Shaping a minibinder for a bacterial hydrolase

The target is 4,5-9,10-diseco-3-hydroxy-5,9,17-trioxoandrosta-1(10),2-diene-4-oate hydrolase from Alphaproteobacteria: MNDTARHETIRSFDGVELTIHRLGAGRPVLLLHGLFSDATMNWMKFGHAQALADAGFEAIMPDLRAHGQSGAPHDPAHYPPDVLMLDALAVVEALGLDQYDLVGFSLGARTAVRAVIGGLRPRRLVLAGMGLEGLAGWNDRAAFFIDAIDRFDSVKHGDPAFYSVAFMKSQKIDRKAARLLLQSVGDTAPKDLAALTMPTLVLCGDEDRDNGSPDALAEALPNASHATVPGTHMGSVTKPHLGRALVDYLKG

The starting minibinder has 66 residues: MSRAWRRVRRFVFRNFDPDVAEEYLDELREEFGEDDDSAPFMDMAVMILYNVLEDRGLDPDAIREL

Backbone model:
């Protein structure tokens, strides 16, 4: 059954094991999930990976370091600067990906941007749930989430971190590992976006400004367009329109 | 009780046995209260309830009714 999900592991550059989920067959699409999520929640549960598989793609979906079924070490040595970018490079090399598309959502979009700056050359790039300010000012986002982890047991309804904490609980996040991961990420200087020369789609929920302006991001990129789907930052993941938009762009 | 919480409550009673539904609604009420009517609440409820349906062997595609 081509539509039955399967998984395997690879070792990243430093020996940490990363779980890779796959669905479908055909041209590879590498999909990077958002913070506190995983491949299952971001790409598979609401039908996005299946939409890609139905369209003739193989959805290749790592669980990011500290997430899902991937390694979540507590040794700070496993969280060098930009570790998620280093992991993305290692995944592409270990799987031998040559002609592929790259999709990232939220933190995964930041990771995709950093990986392209670091040398990946996908055919097409989709940056979902991301805006210019989120890339340029990711340190502020990381600080918000680190504070949420530090106050985890005391966050109550009405706190700006309440839903982030609720999501961490539901996803059973290893908070010590996630804290270390959040310390390893930083800002992307807008001048560095010039490296993203491949056709790029900036794709956001029509109510999603969590990471700033998608329009501004598309304007800052050398070869990008912007599209919307229904929903908020998290709500866009739960609706079928996200997967349909990915198929439309990647096939078209 | 908010409109959003009434939708969640109706969904849970439709998709769970009544005693299980009441127990789970008590847990949700304890964590989230009944007054939140925001999109973030509904988004979170969708993701959490998907996991709950799966864990209990129920059809998680029912979440589309929510």
């Amino acid at each position: 059954m081509n539509d039955t999900a399967r998984h395997e592991t690879i070792r990243s550059f430093d020996g940490v094991e990363l779980t890779i989920h796959r669905l479908g067959a055909g041209r590879p699409v590498l999909l990077l999930h958002g913070l506190f999520s995983d491949a299952t929640m971001n790409w598979m549960k609401f039908g996005h990976a299946q939409a890609l598989a139905d369209a003739g793609f193989e959805a290749i979906m790592p669980d990011l370091r500290a997430h899902g079924q991937s390694g979540a070490p507590h040794d700070p040595a496993h969280y060098p600067p930009d570790v998620l970018m280093l992991d993305a490079l290692a995944v592409v090399e270990a799987l031998g990906l040559d002609q592929y598309d790259l999709v990232g959502f939220s933190l995964g979009a930041r990771t995709a941007v950093r990986a392209v700056i670091g040398g990946l050359r996908p055919r097409r790039l989709v940056l979902a749930g991301m805006g210019l300010e989120g890339l340029a000012g990711w340190n502020d986002r990381a600080a918000f989430f680190i504070d949420a982890i530090d106050r985890f047991d005391s966050v109550k309804h009405g706190d700006p971190a309440f839903y982030s904490v609720a999501f961490m609980k539901s996803q059973k996040i290893d908070r010590k590992a996630a804290r270390l991961l959040l310390q390893s990420v930083g800002d992307t200087a807008p001048k560095d976006l010039a490296a993203l020369t491949m056709p790029t789609l900036v794709l956001c929920g029509d109510e999603d400004r969590d990471n700033g302006s998608p329009d501004a991001l598309a304007e800052a990129l050398p070869n990008a367009s912007h599209a919307t789907v229904p929903g908020t930052h998290m709500g866009s993941v739960t609706k079928p329109h996200l997967g349909r938009a990915l198929v439309d762009y990647l096939k078209g | 009780m908010s409109r959003a919480w009434r939708r969640v409550r109706r969904f849970v009673f439709r998709n769970f046995d009544p005693d299980v539904a009441e127990e789970y609604l008590d847990e949700l009420r304890e964590e989230f209260g009944e007054d939140d009517d925001s999109a973030p609440f509904m988004d979170m409820a969708v993701m959490i309830l998907y996991n709950v349906l799966e864990d209990r062997g129920l059809d998680p595609d029912a979440i589309r009714e929510l």

The site on the target has a largely nonpolar surface that includes Met41, Phe46, Phe162, Tyr163, Ala166, Phe167, Met234 and Val237. Lys45, Lys169, Ser170 and Thr232 offer polar partners. The binder meets the site mainly through helix 3, helped by helix 2 and the loop between them. Every structure here is predicted, and every binding outcome is inferred from those models, with nothing measured.

Problem: Round 1 makes F32Y in binder helix 2, with M44L and V46A in helix 3. What follows?

Solution: The variant ranks worse and is set aside. Originally, binder Phe32 lies against target Phe162 and Ala166, Met44 against target Tyr163, Ala166, Phe167 and Met234, and Val46 against target Phe46 and Thr238. The variant cannot be placed reliably. Altered nonpolar packing may be responsible, but no single mutation can be blamed.

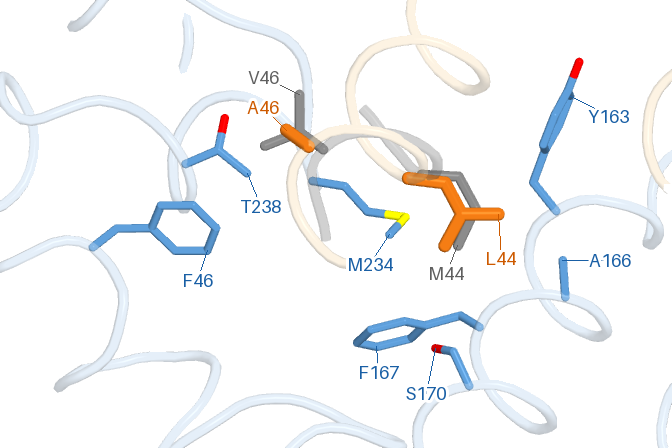
M44L and V46A are shown near target Phe46, Tyr163, Phe167 and Thr238, with old side chains gray, new ones orange and target residues blue. Each close-up shows one of several predicted models, with close polar atoms joined by dashes; the text counts only contacts that most of the models share.

Problem: What does I48V, which shortens a helix 3 side chain, do in round 2?

Solution: Predicted binding is about unchanged, so the starting design stays. Isoleucine and valine both merely graze target Ser170, which suggests there is little to lose.

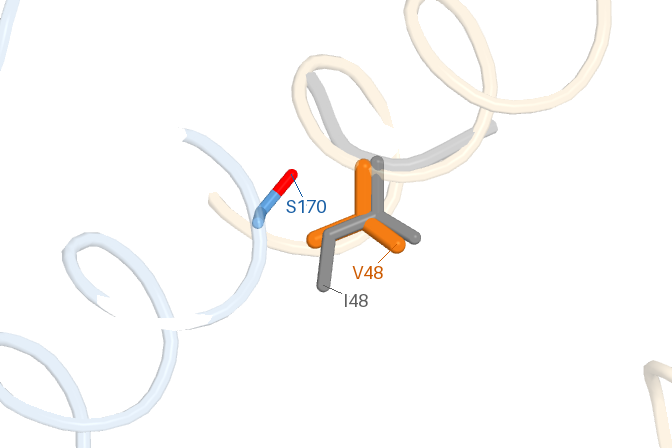
I48V is shown beside target Ser170.

Problem: Round 3 reverses a charge in helix 3 with D43K. How does it fare?

Solution: This is predicted to diminish binding greatly, and it is dropped. Binder Asp43 hydrogen bonds to target Thr232 and rests against Met234 and Gly235, whereas the lysine variant has no dependable placement. A short hydrogen bond acceptor probably suits this spot better than a long, positive donor.

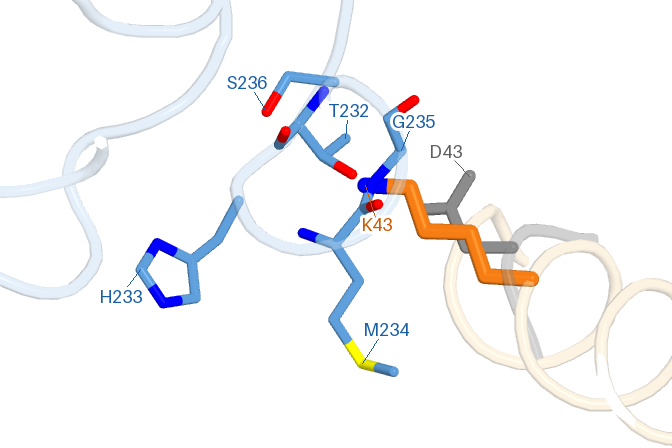
D43K is laid onto the earlier design's pose near target Thr232, Met234 and Gly235.

Problem: Round 4 combines D36L in the loop with D43R and Y50A in helix 3. What should we expect?

Solution: The modelled interface deteriorates sharply, and none is kept. Binder Asp36 normally hydrogen bonds to target His157 and Tyr163, while binder Tyr50 bonds to the backbone of target Lys45 and leans on Lys45 and Phe46. The new contacts are uncertain. A positive charge replacing Asp43 could suffice, judging by round 3, so the other losses cannot be weighed.

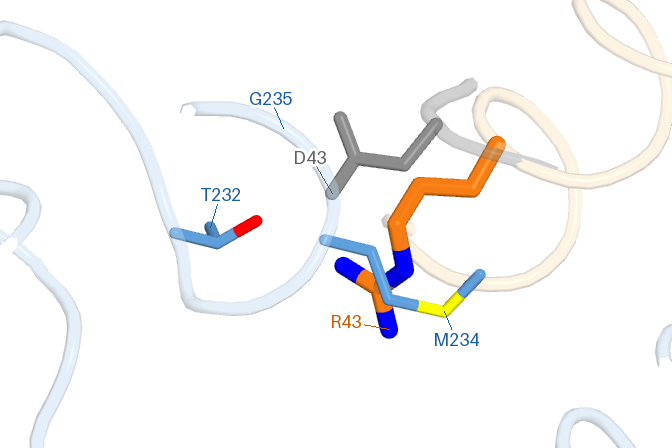
D43R is overlaid on the earlier design's pose beside target Thr232, Met234 and Gly235.

Problem: In round 5, E31L makes a helix 2 position nonpolar. Does that help or hurt?

Solution: The variant is expected to be a weaker binder, so Glu31 stays. Leucine still touches target Lys169 but cannot form glutamate's salt bridge. Binder Met44 also loses target Tyr163, although binder Asp36 and Ile48 gain packing with Tyr163 and Ser170, respectively. The charge pair appears to be worth more than the added contact.

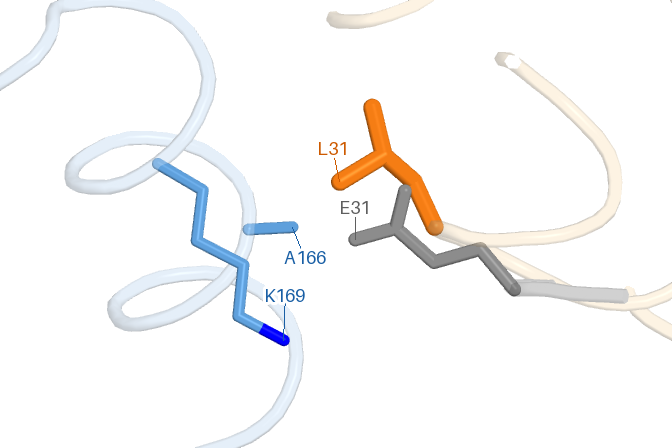
E31L is shown with target Ala166 and Lys169.

Problem: Round 6 puts a smaller ring in helix 3 with Y50H. What happens?

Solution: The mutation is predicted to boost binding, and this becomes the best design so far. Like tyrosine, histidine hydrogen bonds to the backbone of target Lys45 and lies against Lys45 and Phe46. Binder Met47 actually loses contact with target Phe46 and Val237, so the contacts do not explain the gain.

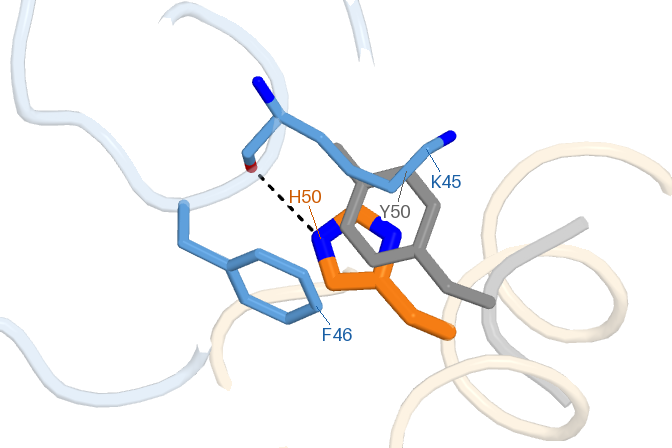
Y50H is shown next to target Lys45 and Phe46.

Problem: What comes of M44L, M47S and E54K, all in helix 3, in round 7?

Solution: The variant ranks far worse and is discarded. Beforehand, binder Met44 and Met47 cover nonpolar target residues including Tyr163, Phe167 and Met234, and binder Glu54 forms a salt bridge with target Lys45. No trustworthy arrangement emerges afterward. Serine may leave a cavity and lysine may repel Lys45, but the effects cannot be separated.

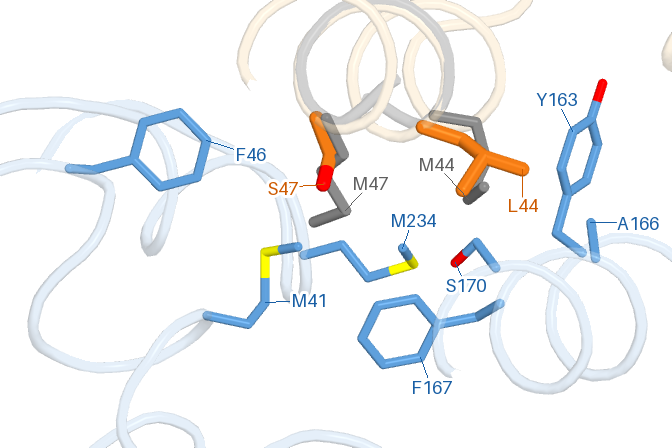
M44L and M47S are laid onto the earlier design's pose among target Met41, Tyr163, Phe167 and Met234.

Problem: Round 8 swaps one positive residue for another in helix 1 with R7K. What is the effect?

Solution: It ranks about the same and is not carried forward. Neither side chain makes lasting contact with the target, which probably accounts for the result.

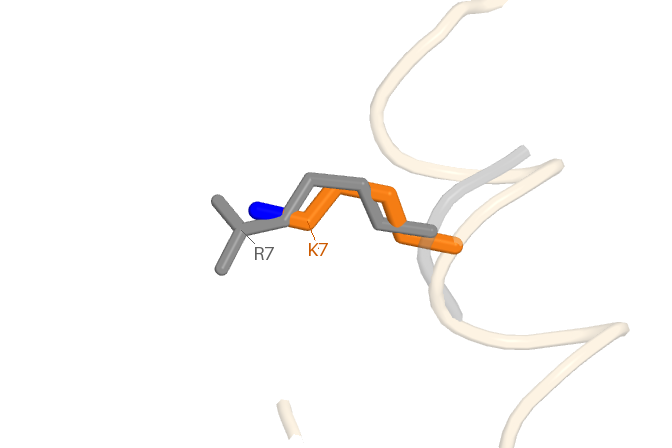
R7K is shown with no target residue close enough to draw.

Problem: Round 9 brings F32P to helix 2, and F41Y and D43T to helix 3. How does the design respond?

Solution: A much weaker binder is expected, and all three are dropped. Before the change, binder Phe32 and Phe41 both touch target Tyr163, and binder Asp43 bonds to target Thr232 and the Gly235 backbone. The variant's position is unresolved. Proline may disrupt the helix and threonine may miss aspartate's bonds, though neither is tested alone.

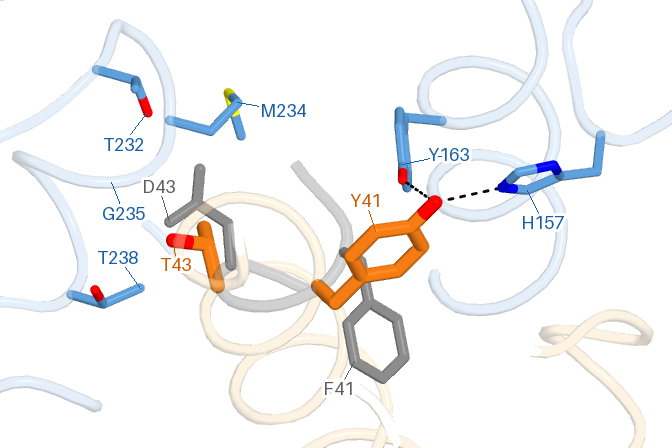
D43T and F41Y are shown with target His157, Tyr163, Thr232 and Gly235.

Problem: In round 10, V46T introduces a hydroxyl into helix 3. Does it matter?

Solution: Predicted binding holds about level, and Val46 stays. Threonine keeps valine's contacts with target Phe46 and Thr238, presumably because their branched shapes are alike. Binder Met47 regains target Phe46 without evident benefit.

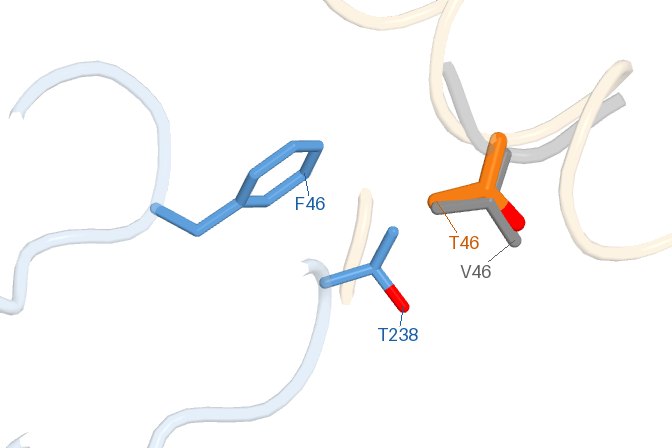
V46T is shown beside target Phe46 and Thr238.

Problem: Round 11 tries F32N in helix 2. What does an amide do in place of a ring?

Solution: The modelled interface deteriorates severely, so the mutation is rejected. Binder Phe32 nestles against target Phe162, Tyr163 and Ala166, while asparagine yields no convincing complex. This isolated change suggests that the position needs nonpolar bulk, either to cover the target or to support the binder's own fold.

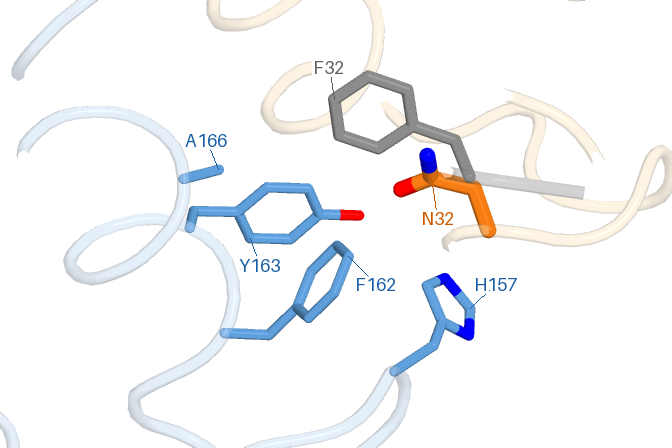
F32N is shown near target His157, Phe162, Tyr163 and Ala166.

Problem: Round 12 joins D17P in a loop, F32W in helix 2 and V46I in helix 3. What results?

Solution: The modelled interface improves, and all three enter the best design so far. Position 17 has no stable target contact either way. Binder Ile46 retains target Phe46 and Thr238, while Trp32 gives up phenylalanine's packing and only brushes target His157 and Phe162.

Elsewhere, binder Met44 trades target Phe167 for Phe162, Met47 gains target Val237, Ile48 gains target Ala166, and His50 loses its backbone hydrogen bond. The larger side chains may reseat helix 3, and proline may stiffen its loop, but the credit belongs to the set.

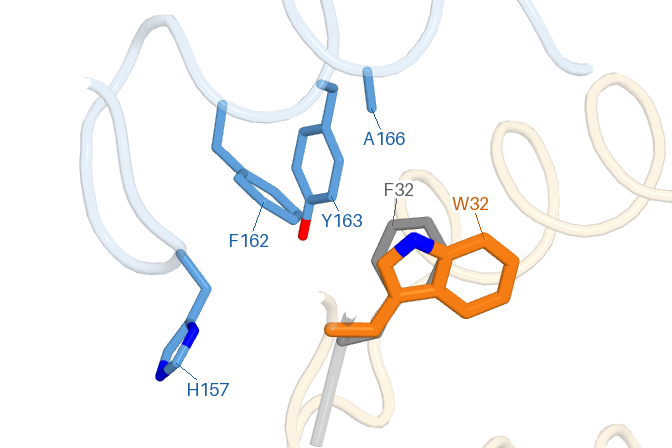
F32W is shown with target His157, Phe162, Tyr163 and Ala166.

Problem: What does P40Q, early in helix 3, do in round 13?

Solution: Expected binding is much the same, and Pro40 remains. Both residues rest against target Tyr163, so that contact does not seem to require proline's ring.

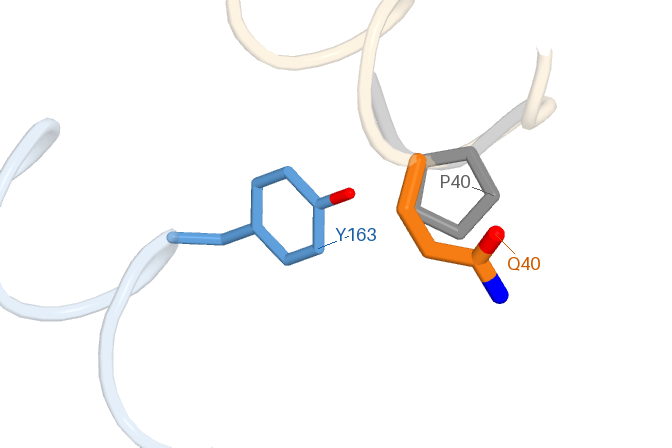
P40Q is shown beside target Tyr163.

Problem: Round 14 makes W32F in helix 2, with P40Q and I46T in helix 3. Where does it rank?

Solution: It ranks worse and is not adopted. Binder Phe32 recovers its packing with target Phe162, Tyr163 and Ala166, and positions 40 and 46 keep their partners. His50 regains its hydrogen bond. However, binder Met44 exchanges target Phe162 and Tyr163 for Phe167, and Met47 loses target Val237. Since P40Q alone is neutral, losing Trp32, Ile46 or both is the likelier cause.

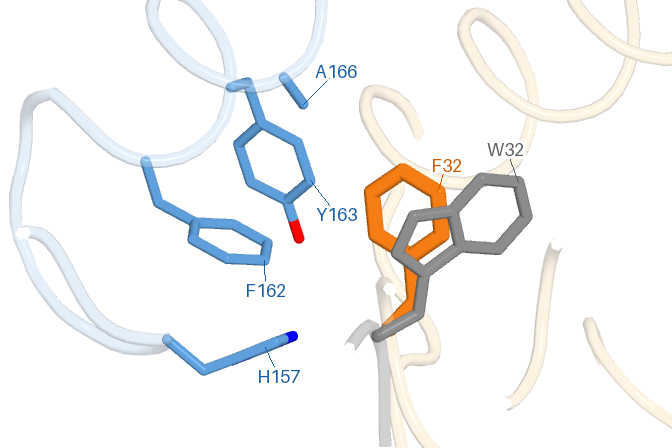
W32F is shown among target His157, Phe162, Tyr163 and Ala166.

Problem: Round 15 places a ring in helix 4 with R64F. What follows?

Solution: The mutation is predicted to diminish binding, so Arg64 stays. Phenylalanine reaches target Phe46, where arginine has no persistent contact. Binder Glu31 and Trp32 also gain packing, but Met44 loses target Phe162 and Ala166, and Ile48 loses Ala166. The new contact may come at the expense of helix 3's fit.

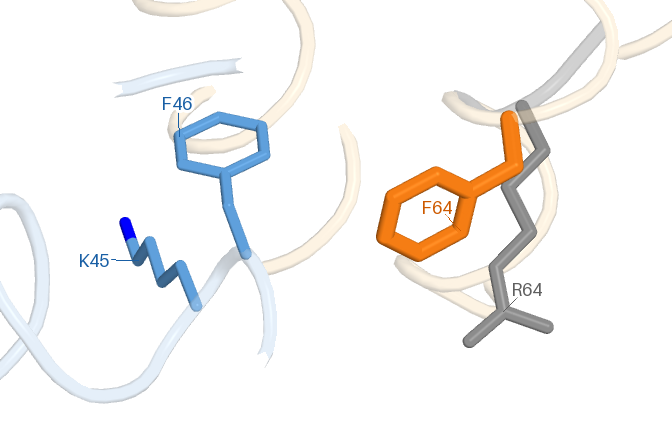
R64F is shown near target Lys45 and Phe46.

Problem: Round 16 combines I46T and M47I in helix 3 with D59N in a loop. How do they fare?

Solution: Together they rank far worse and are left behind. Binder Thr46 keeps the same partners, and position 59 still has no regular one. Ile47 retains target Met41, Phe167, Met234 and Thr238 but misses Phe46 and Val237. Binder Met44 shifts from target Phe162 and Tyr163 to Phe167, and Ile48 loses target Ala166, although Trp32 gains packing. Branched isoleucine plausibly lacks methionine's reach, but its effect is not isolated.

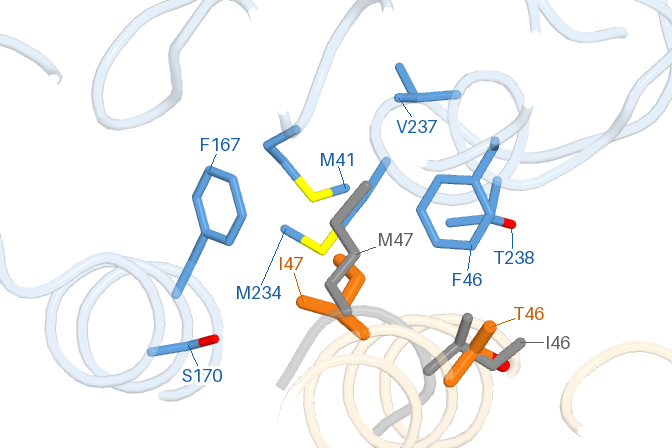
M47I and I46T are shown with target Met41, Phe46, Phe167, Met234, Val237 and Thr238.

Problem: Round 17 makes E31M in helix 2, D36I in the loop and M44L in helix 3. What is the outcome?

Solution: The variant is expected to be a far weaker binder and is not kept. It removes binder Glu31's salt bridge to target Lys169 and Asp36's hydrogen bond to target Tyr163, and reshapes the side chain covering target Phe162, Tyr163 and Ala166. No reliable placement shows what replaces them. Round 5 suggests that the lost salt bridge contributes.

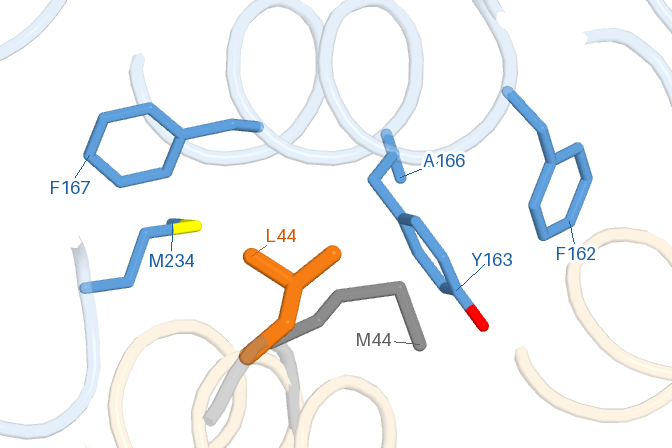
M44L is shown among target Phe162, Tyr163, Ala166, Phe167 and Met234.

The overall best design comes from round 12, carries D17P, F32W, V46I and Y50H, and ranks far better than the start: MSRAWRRVRRFVFRNFPPDVAEEYLDELREEWGEDDDSAPFMDMAIMILHNVLEDRGLDPDAIREL

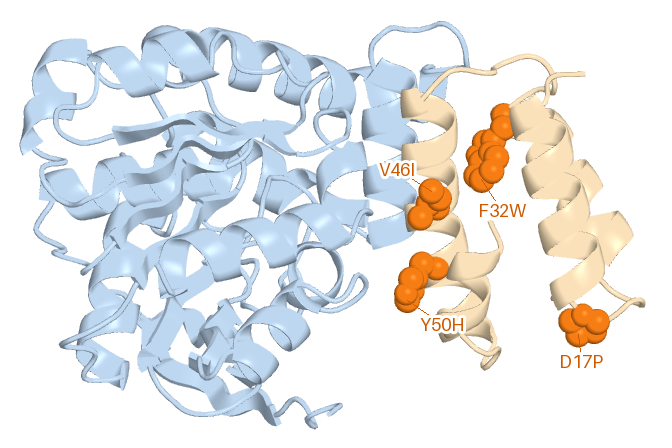
The whole final complex is shown with the target pale blue, the binder pale orange and the side chains that differ from the start as orange spheres.

What, then, does this target want? The predictions favor a helix with a nonpolar face. In the confidently modelled final complex, binder Met44 covers target Phe162, Tyr163 and Ala166, while Met47 reaches target Met41, Phe46, Phe167, Met234, Val237 and Thr238. Every variant replacing either methionine ranks worse, though always alongside other mutations. Histidine is favored over tyrosine at binder position 50. Position 32 appears to need a large aromatic residue, with tryptophan favored in the company of Pro17 and Ile46.

Around that face, the predictions favor matched polar groups. The clearest cases are binder Asp43 at target Thr232 and Gly235, and binder Glu31 at target Lys169. Binder Asp36 and Ser38 also bond to target Tyr163, and Asn51 to target Lys45, Ser170 and Gln171, while binder Glu54 and Asp55 pair with target Lys45 and Lys172, respectively. None of these latter contacts is tested alone.

The models tolerate the single substitutions tried at binder positions 7, 40, 46 and 48. They disfavor a positive charge at 43, a small polar residue at 32, loss of the acid at 31 and phenylalanine at 64, even though that ring adds a contact.